# A minibinder against V-type ATP synthase subunit F

The target was subunit F of the V-type ATP synthase from Euryarchaeota, or possibly one domain of it.

Target sequence: MKVAVLAFKRLSLGFLLGGVHEAFICETLDDAKQAMEICLKNSEIGVILVSKPVARMIPEMIREAKTSPRMIPVISIIPDIGDQPEVCGGTA

The site considered here took in helical residues (R10, L11, G14, F15, G18, K52), strand residues (V3, V47, L49, V74, S76, I77, I78) and loop residues (M1, G19, V20, H21, P79, I81) of the target.

The starting design was an 87-residue minibinder: SEERKRRVLERVGRALQRMREIGMISADQAIDRLSHVAAGLLGMTPDSEEQLSPTRFSATVRSDDEVVRLVWDAAAETVTLARRRLH

Every effect described here rests on how a predicted interface was rated, so structures and outcomes alike were computed, not measured. A script made each mutant from the best design so far, called the template, and the two were then compared. The starting design could not be placed on the target with confidence.

1. V37E, in the binder's second helix, was predicted to diminish binding. Neither the template nor the mutant had a reliable position on the target, so there were no contacts to explain why a charged glutamate fared worse than a small hydrophobic valine. V37 stayed.

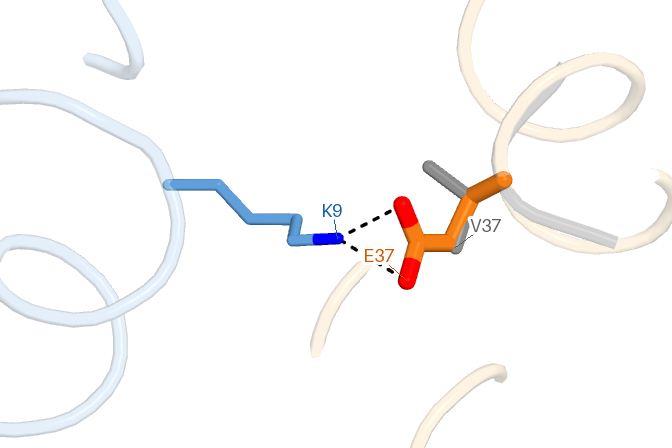
V37E near target K9, with the old binder laid onto the new pose; in the close-ups the old side chain is gray, the new one orange and target residues blue. These views use one predicted model apiece and draw its polar contacts as dashes; some don't hold up in repeat predictions, and the text doesn't count them.

2. M19W, in the first helix, gave a poorer predicted binder. It exchanged a flexible methionine for a bulky, rigid indole, but with neither design docked convincingly, the cause could not be traced. The starting design remained the template.

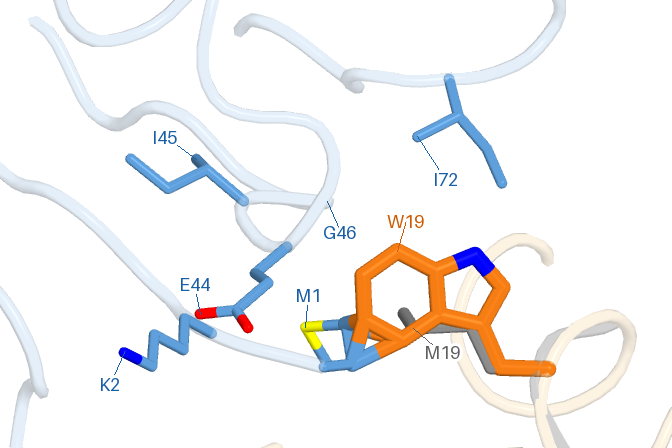
M19W with target M1, K2, E44, I45, G46 and I72, the old binder laid onto the new pose.

3. A15T, also in the first helix, diminished predicted binding. Threonine is branched at its beta carbon and suits a helix less well than alanine, which may have contributed. The binder's placement was still too uncertain to say more, and the change was dropped.

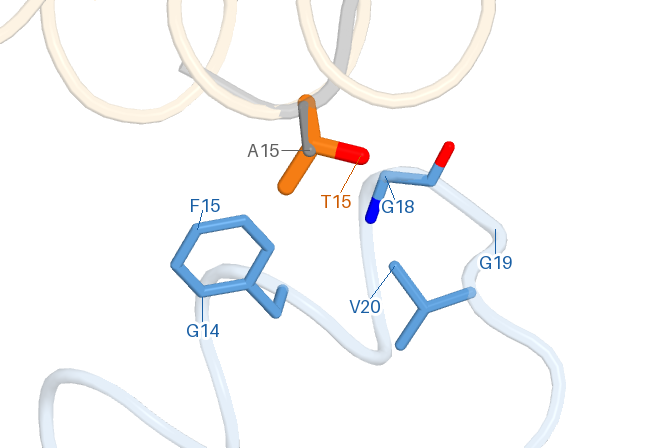
A15T with target G14, F15, G18, G19 and V20.

4. H36Y, in the second helix, was predicted to boost binding greatly. For the first time the binder took up a well-defined position. Its Y36 lay against target K52, I78 and P79 and made a backbone hydrogen bond to target S76. The larger, more hydrophobic ring probably covered the isoleucine, the proline and the aliphatic stem of the lysine better than histidine could. This mutant became the template.

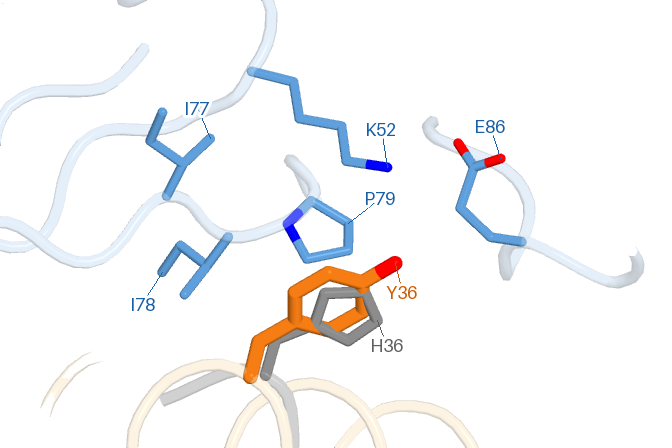
H36Y with target K52, I77, I78, P79 and E86.

5. M19L + Y36K made a far poorer predicted binder. In the template, M19 rested on target G14 and F15, while Y36 covered target K52, I78 and P79. The mutant no longer docked reliably. Trading the ring for a flexible, charged lysine was a plausible cause, but the shorter, branched leucine could also have mattered. Neither change was kept.

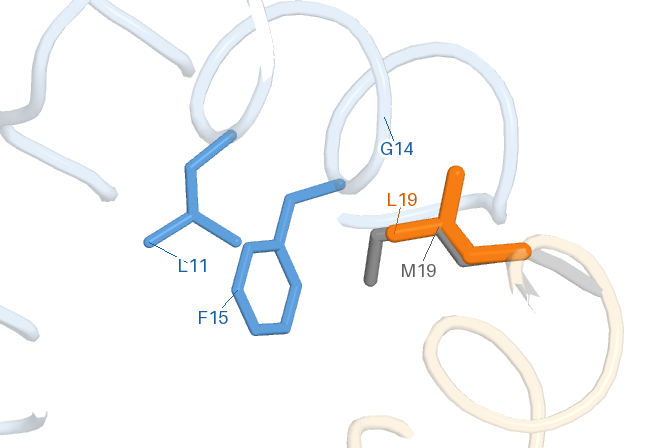
M19L with target L11, G14 and F15, the mutant laid onto the earlier design's pose.

6. Y36A + A75E was predicted to diminish binding sharply, and was discarded. The binder again lost its defined position. Its A75, in a loop, had made no consistent contact with the target, whereas alanine at 36 removed the ring lying on target K52, I78 and P79. That made Y36A the likelier cause, although this pair did not separate the two.

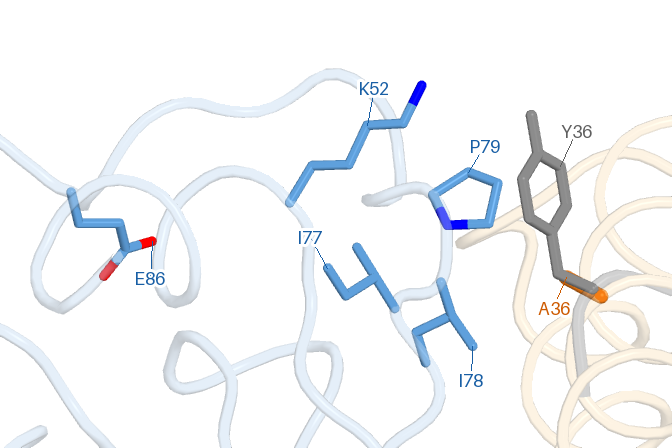
Y36A with target K52, I77, I78, P79 and E86.

7. D32E + A82E yielded a better predicted binder. Binder residue 32, in the second helix, only grazed target P79 as either aspartate or glutamate, and residue 82, in the fourth strand, had no persistent target contact before or after. Nearby, Y36 gained a hydrogen bond to target K52, and the backbone hydrogen bond to target S76 passed from binder Y36 to V37. This suggested a small reseating of the helix, which could not be assigned to either change alone. Both were carried forward.

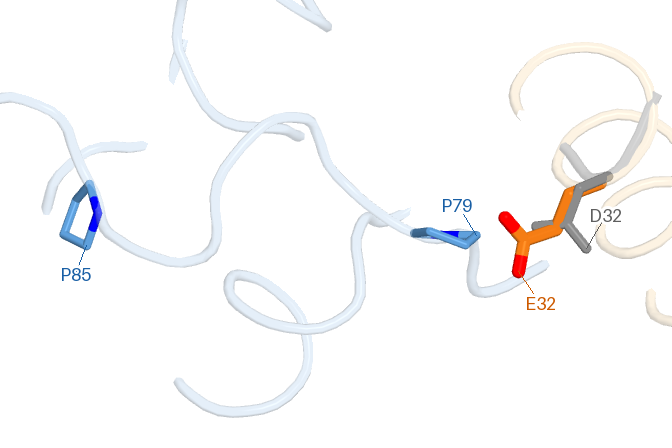
D32E with target P79 and P85.

8. With M24E, in a binder loop, predicted binding was greatly diminished. The methionine had nestled against target G14 and I81, and with glutamate there the complex became uncertain. Neither target residue has a side chain that can compensate a charge, so a carboxylate was probably costly to bury. M24 was retained.

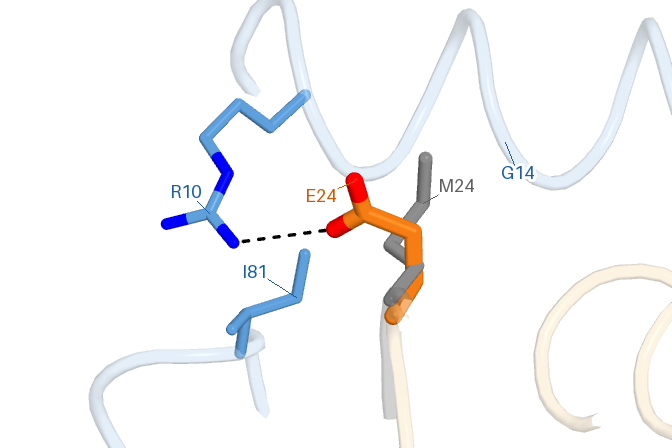
M24E with target R10, G14 and I81.

9. L41Y, in the second helix, was a much poorer predicted binder. Tyrosine still met target V47 and V74, as leucine had, but binder V12 came away from target F15, and Y36 lost both its packing and its hydrogen bond with target K52. The longer, polar-tipped ring may have fitted over the valines only by displacing the binder. The template kept its leucine.

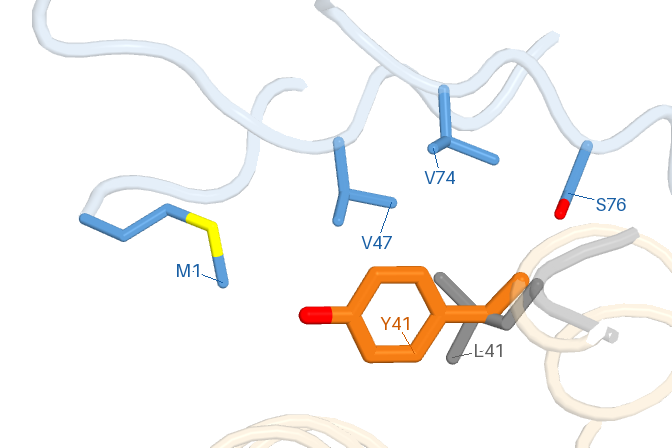
L41Y with target M1, V47, V74 and S76.

10. R14N, in the first helix, was predicted to diminish binding severely and was not kept. Arginine and asparagine both merely brushed target G18, so the local contacts did not explain the result. Farther off, binder Y36 lost its hydrogen bond and packing with target K52, and V37 its backbone hydrogen bond to target S76. Asparagine is a weak helix former and may have disturbed the interface indirectly.

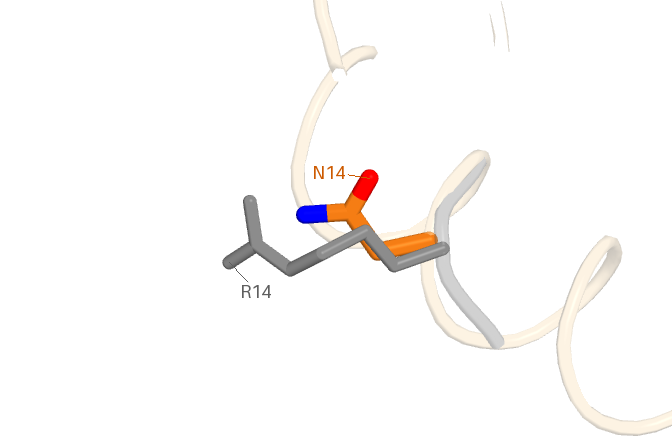
R14N, with no target residue close enough to be drawn.

11. R11F + M19L, both in the first helix, produced a far poorer predicted binder. Binder R11 had donated a hydrogen bond to the backbone of target G19, and M19 had covered target G14 and F15. The mutant had no dependable placement. A phenylalanine side chain cannot make that bond, and leucine lacks the reach of methionine, so either or both could have been responsible. The template stood.

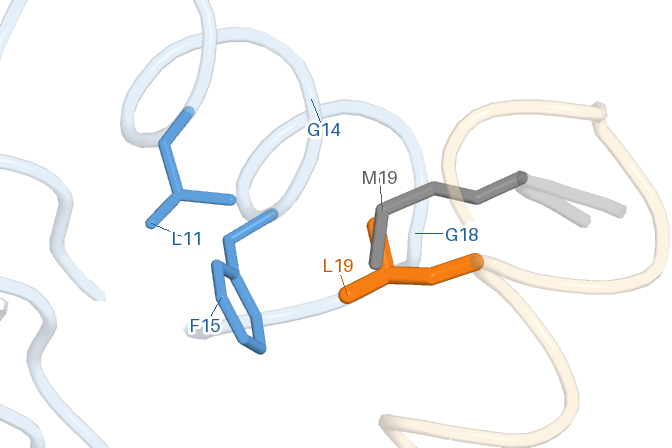
M19L with target L11, G14, F15 and G18.

12. E32D, which restored the original aspartate while leaving E82 in place, strongly diminished predicted binding. Contact with target P79 stayed marginal, but binder R33 lost its hydrogen bond to that proline's backbone, and V12 parted from target F15. Since the charge was unchanged, glutamate's extra length or greater helix propensity probably mattered. This pointed to D32E as the useful change in mutant 7, and E32 stayed.

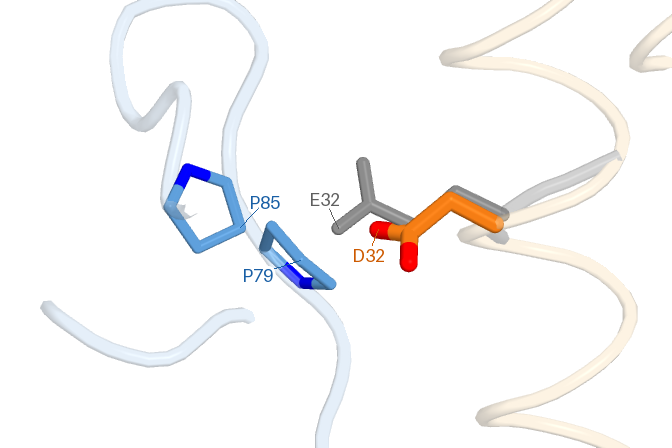
E32D with target P79 and P85.

13. M19H was predicted to diminish binding by a wide margin. Methionine had lain across target G14 and F15, whereas the histidine mutant could not be positioned with confidence. A glycine beside a phenylalanine offers a shallow, largely nonpolar surface, which a pliable methionine presumably followed better than a polar ring. The change was rejected.

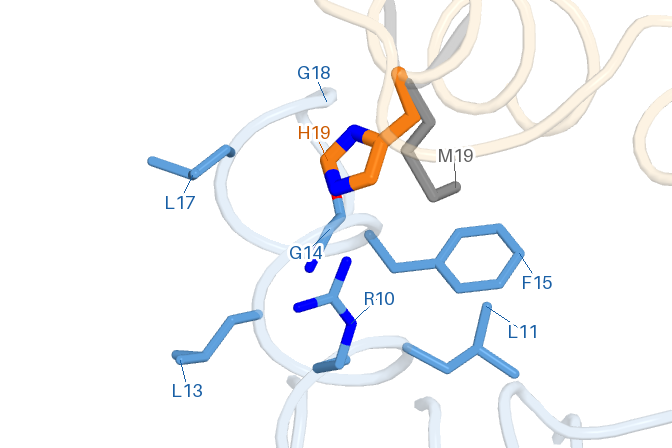
M19H with target R10, L11, L13, G14, F15, L17 and G18, the mutant laid onto the earlier design's pose.

14. R4E, early in the first helix, gave a poorer predicted binder. Both side chains leaned on target M1, so the contacts offered no explanation. The reversed charge or the shorter aliphatic stem may have been to blame. R4 remained in the template.

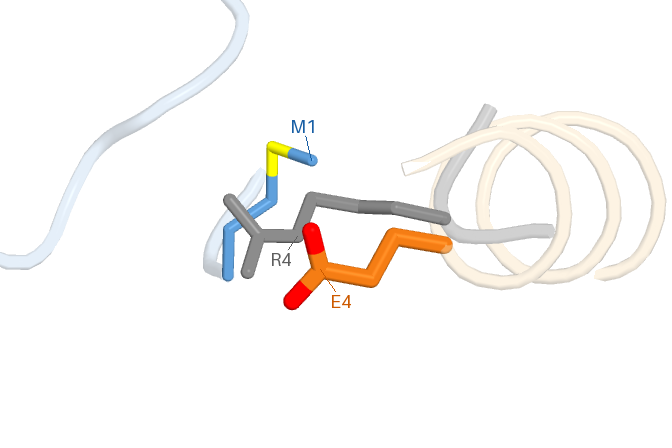
R4E with target M1.

15. For V8Y + A15T, binding was predicted to diminish greatly. Binder V8 had fitted against target V3 and V47, and A15 against target F15 and G18. With both enlarged, no trustworthy complex emerged. Crowding at either spot was plausible, and although A15T had already fared poorly in the starting design, its share here was unknown. Both changes were dropped.

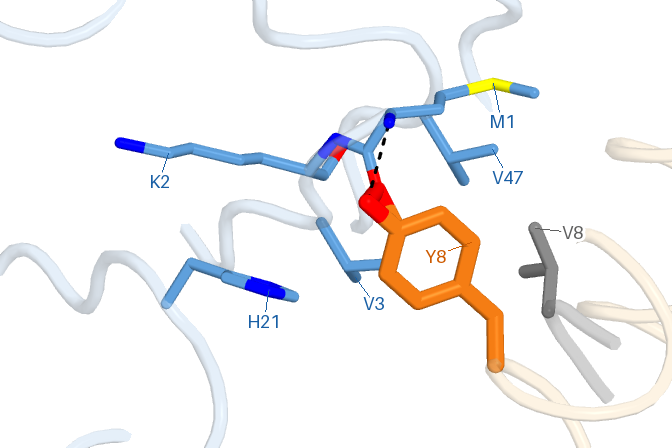
V8Y with target M1, K2, V3, H21 and V47.

16. V8L made a poorer predicted binder. Leucine kept the contact with target V47 but exchanged target V3 for M1. Binder V12 picked up target V3 and L49, while Y36 lost its hydrogen bond to target K52. Even a modestly larger hydrophobic side chain seemed to shift the first helix, and the new contacts brought no net benefit. V8 was kept.

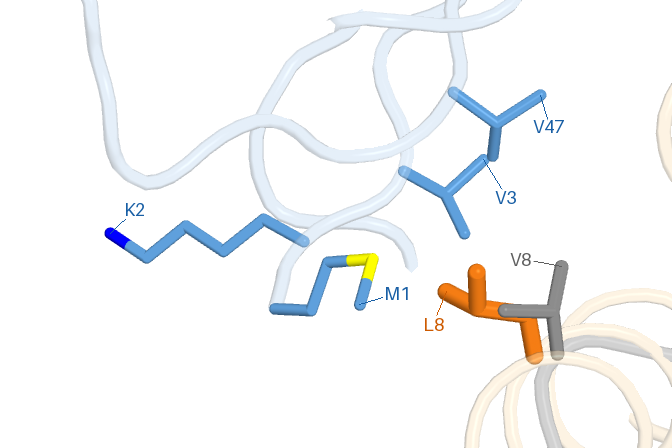
V8L with target M1, K2, V3 and V47.

17. Y36A, this time alone, was a far poorer predicted binder. Tyrosine had hydrogen-bonded to target K52 and lain against K52, I78 and P79, and cutting it back to a methyl group left the binder without a clear position. This isolated what mutants 5 and 6 had suggested: the modelled complex depended on that side chain. The template was unchanged.

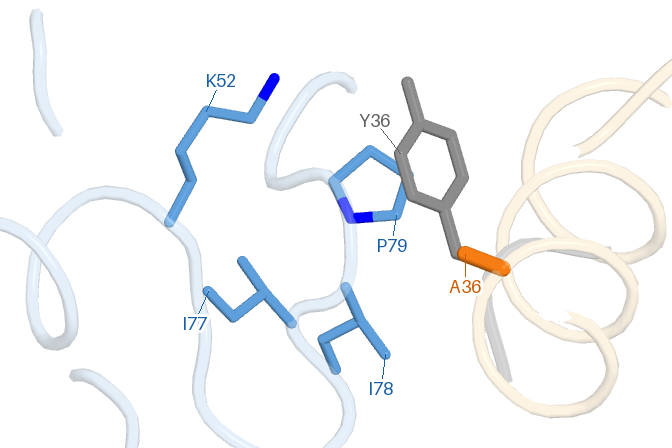
Y36A with target K52, I77, I78 and P79.

18. R33L, in the second helix, was predicted to boost binding and was adopted. Arginine had touched target P79 and hydrogen-bonded to the backbone of target P79 and D80. Leucine gave up those bonds but settled against both I78 and P79, so nonpolar packing was apparently worth more here. Binder V12 left target F15, and Y36 lost its hydrogen bond and packing with target K52. Those contacts were therefore dispensable in this design, and their loss was unlikely to be the whole explanation for earlier setbacks.

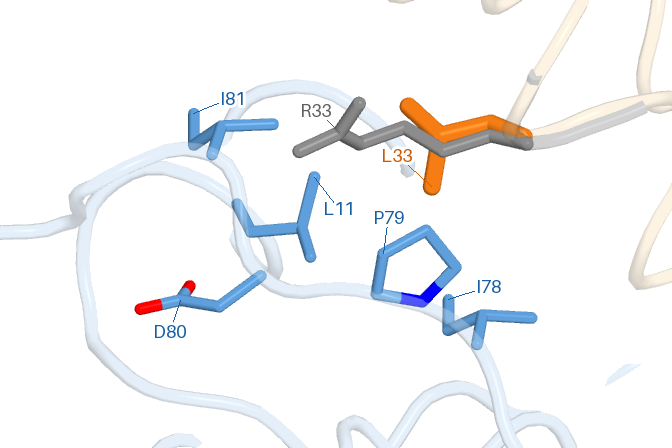
R33L with target L11, I78, P79, D80 and I81.

The best design was mutant 18, carrying D32E + R33L + H36Y + A82E. It was a far better predicted binder than the start and had a confidently modelled interface.

Final sequence: SEERKRRVLERVGRALQRMREIGMISADQAIELLSYVAAGLLGMTPDSEEQLSPTRFSATVRSDDEVVRLVWDAAAETVTLERRRLH

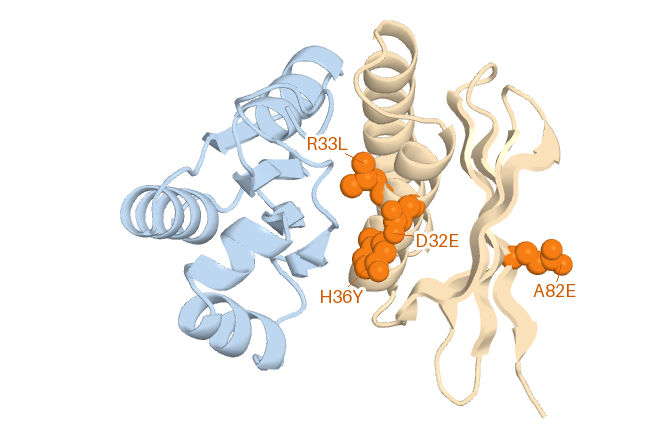
The whole final complex, with the target pale blue, the binder pale orange and the side chains that differ from the start as orange spheres.

The predictions favored a mostly hydrophobic interface carried by the binder's first two helices. On the second helix, they favored tyrosine at 36 above all, joined by leucine at 33 over target I78 and P79. Binder V37 lay on target L49 and made a backbone hydrogen bond to target S76, while leucine at 41 suited target V47 and V74. Glutamate was preferred to aspartate at 32, beside target P79, whereas E82 had no demonstrated benefit.

On the first helix, the preferred side chains were a compact valine at 8 against target V3 and V47, alanine at 15 against target F15 and G18, and methionine at 19 over target G14 and F15. In the following loop, M24 bridged target G14 and I81. Arginine fared better than the replacements tried at binder positions 4 and 14. Binder R11 and R18 hydrogen-bonded to the backbone of target G19 and G18, respectively, and binder L16 and I25 touched target F15 and I81, but none of these positions was tested alone.

The predictions argued against removing the ring at binder position 36, putting polar or charged groups at 19 or 24, and adding bulk at 8, 15 or 41. They favored nonpolar side chains sized to fit each patch, even, at position 33, at the cost of hydrogen bonds.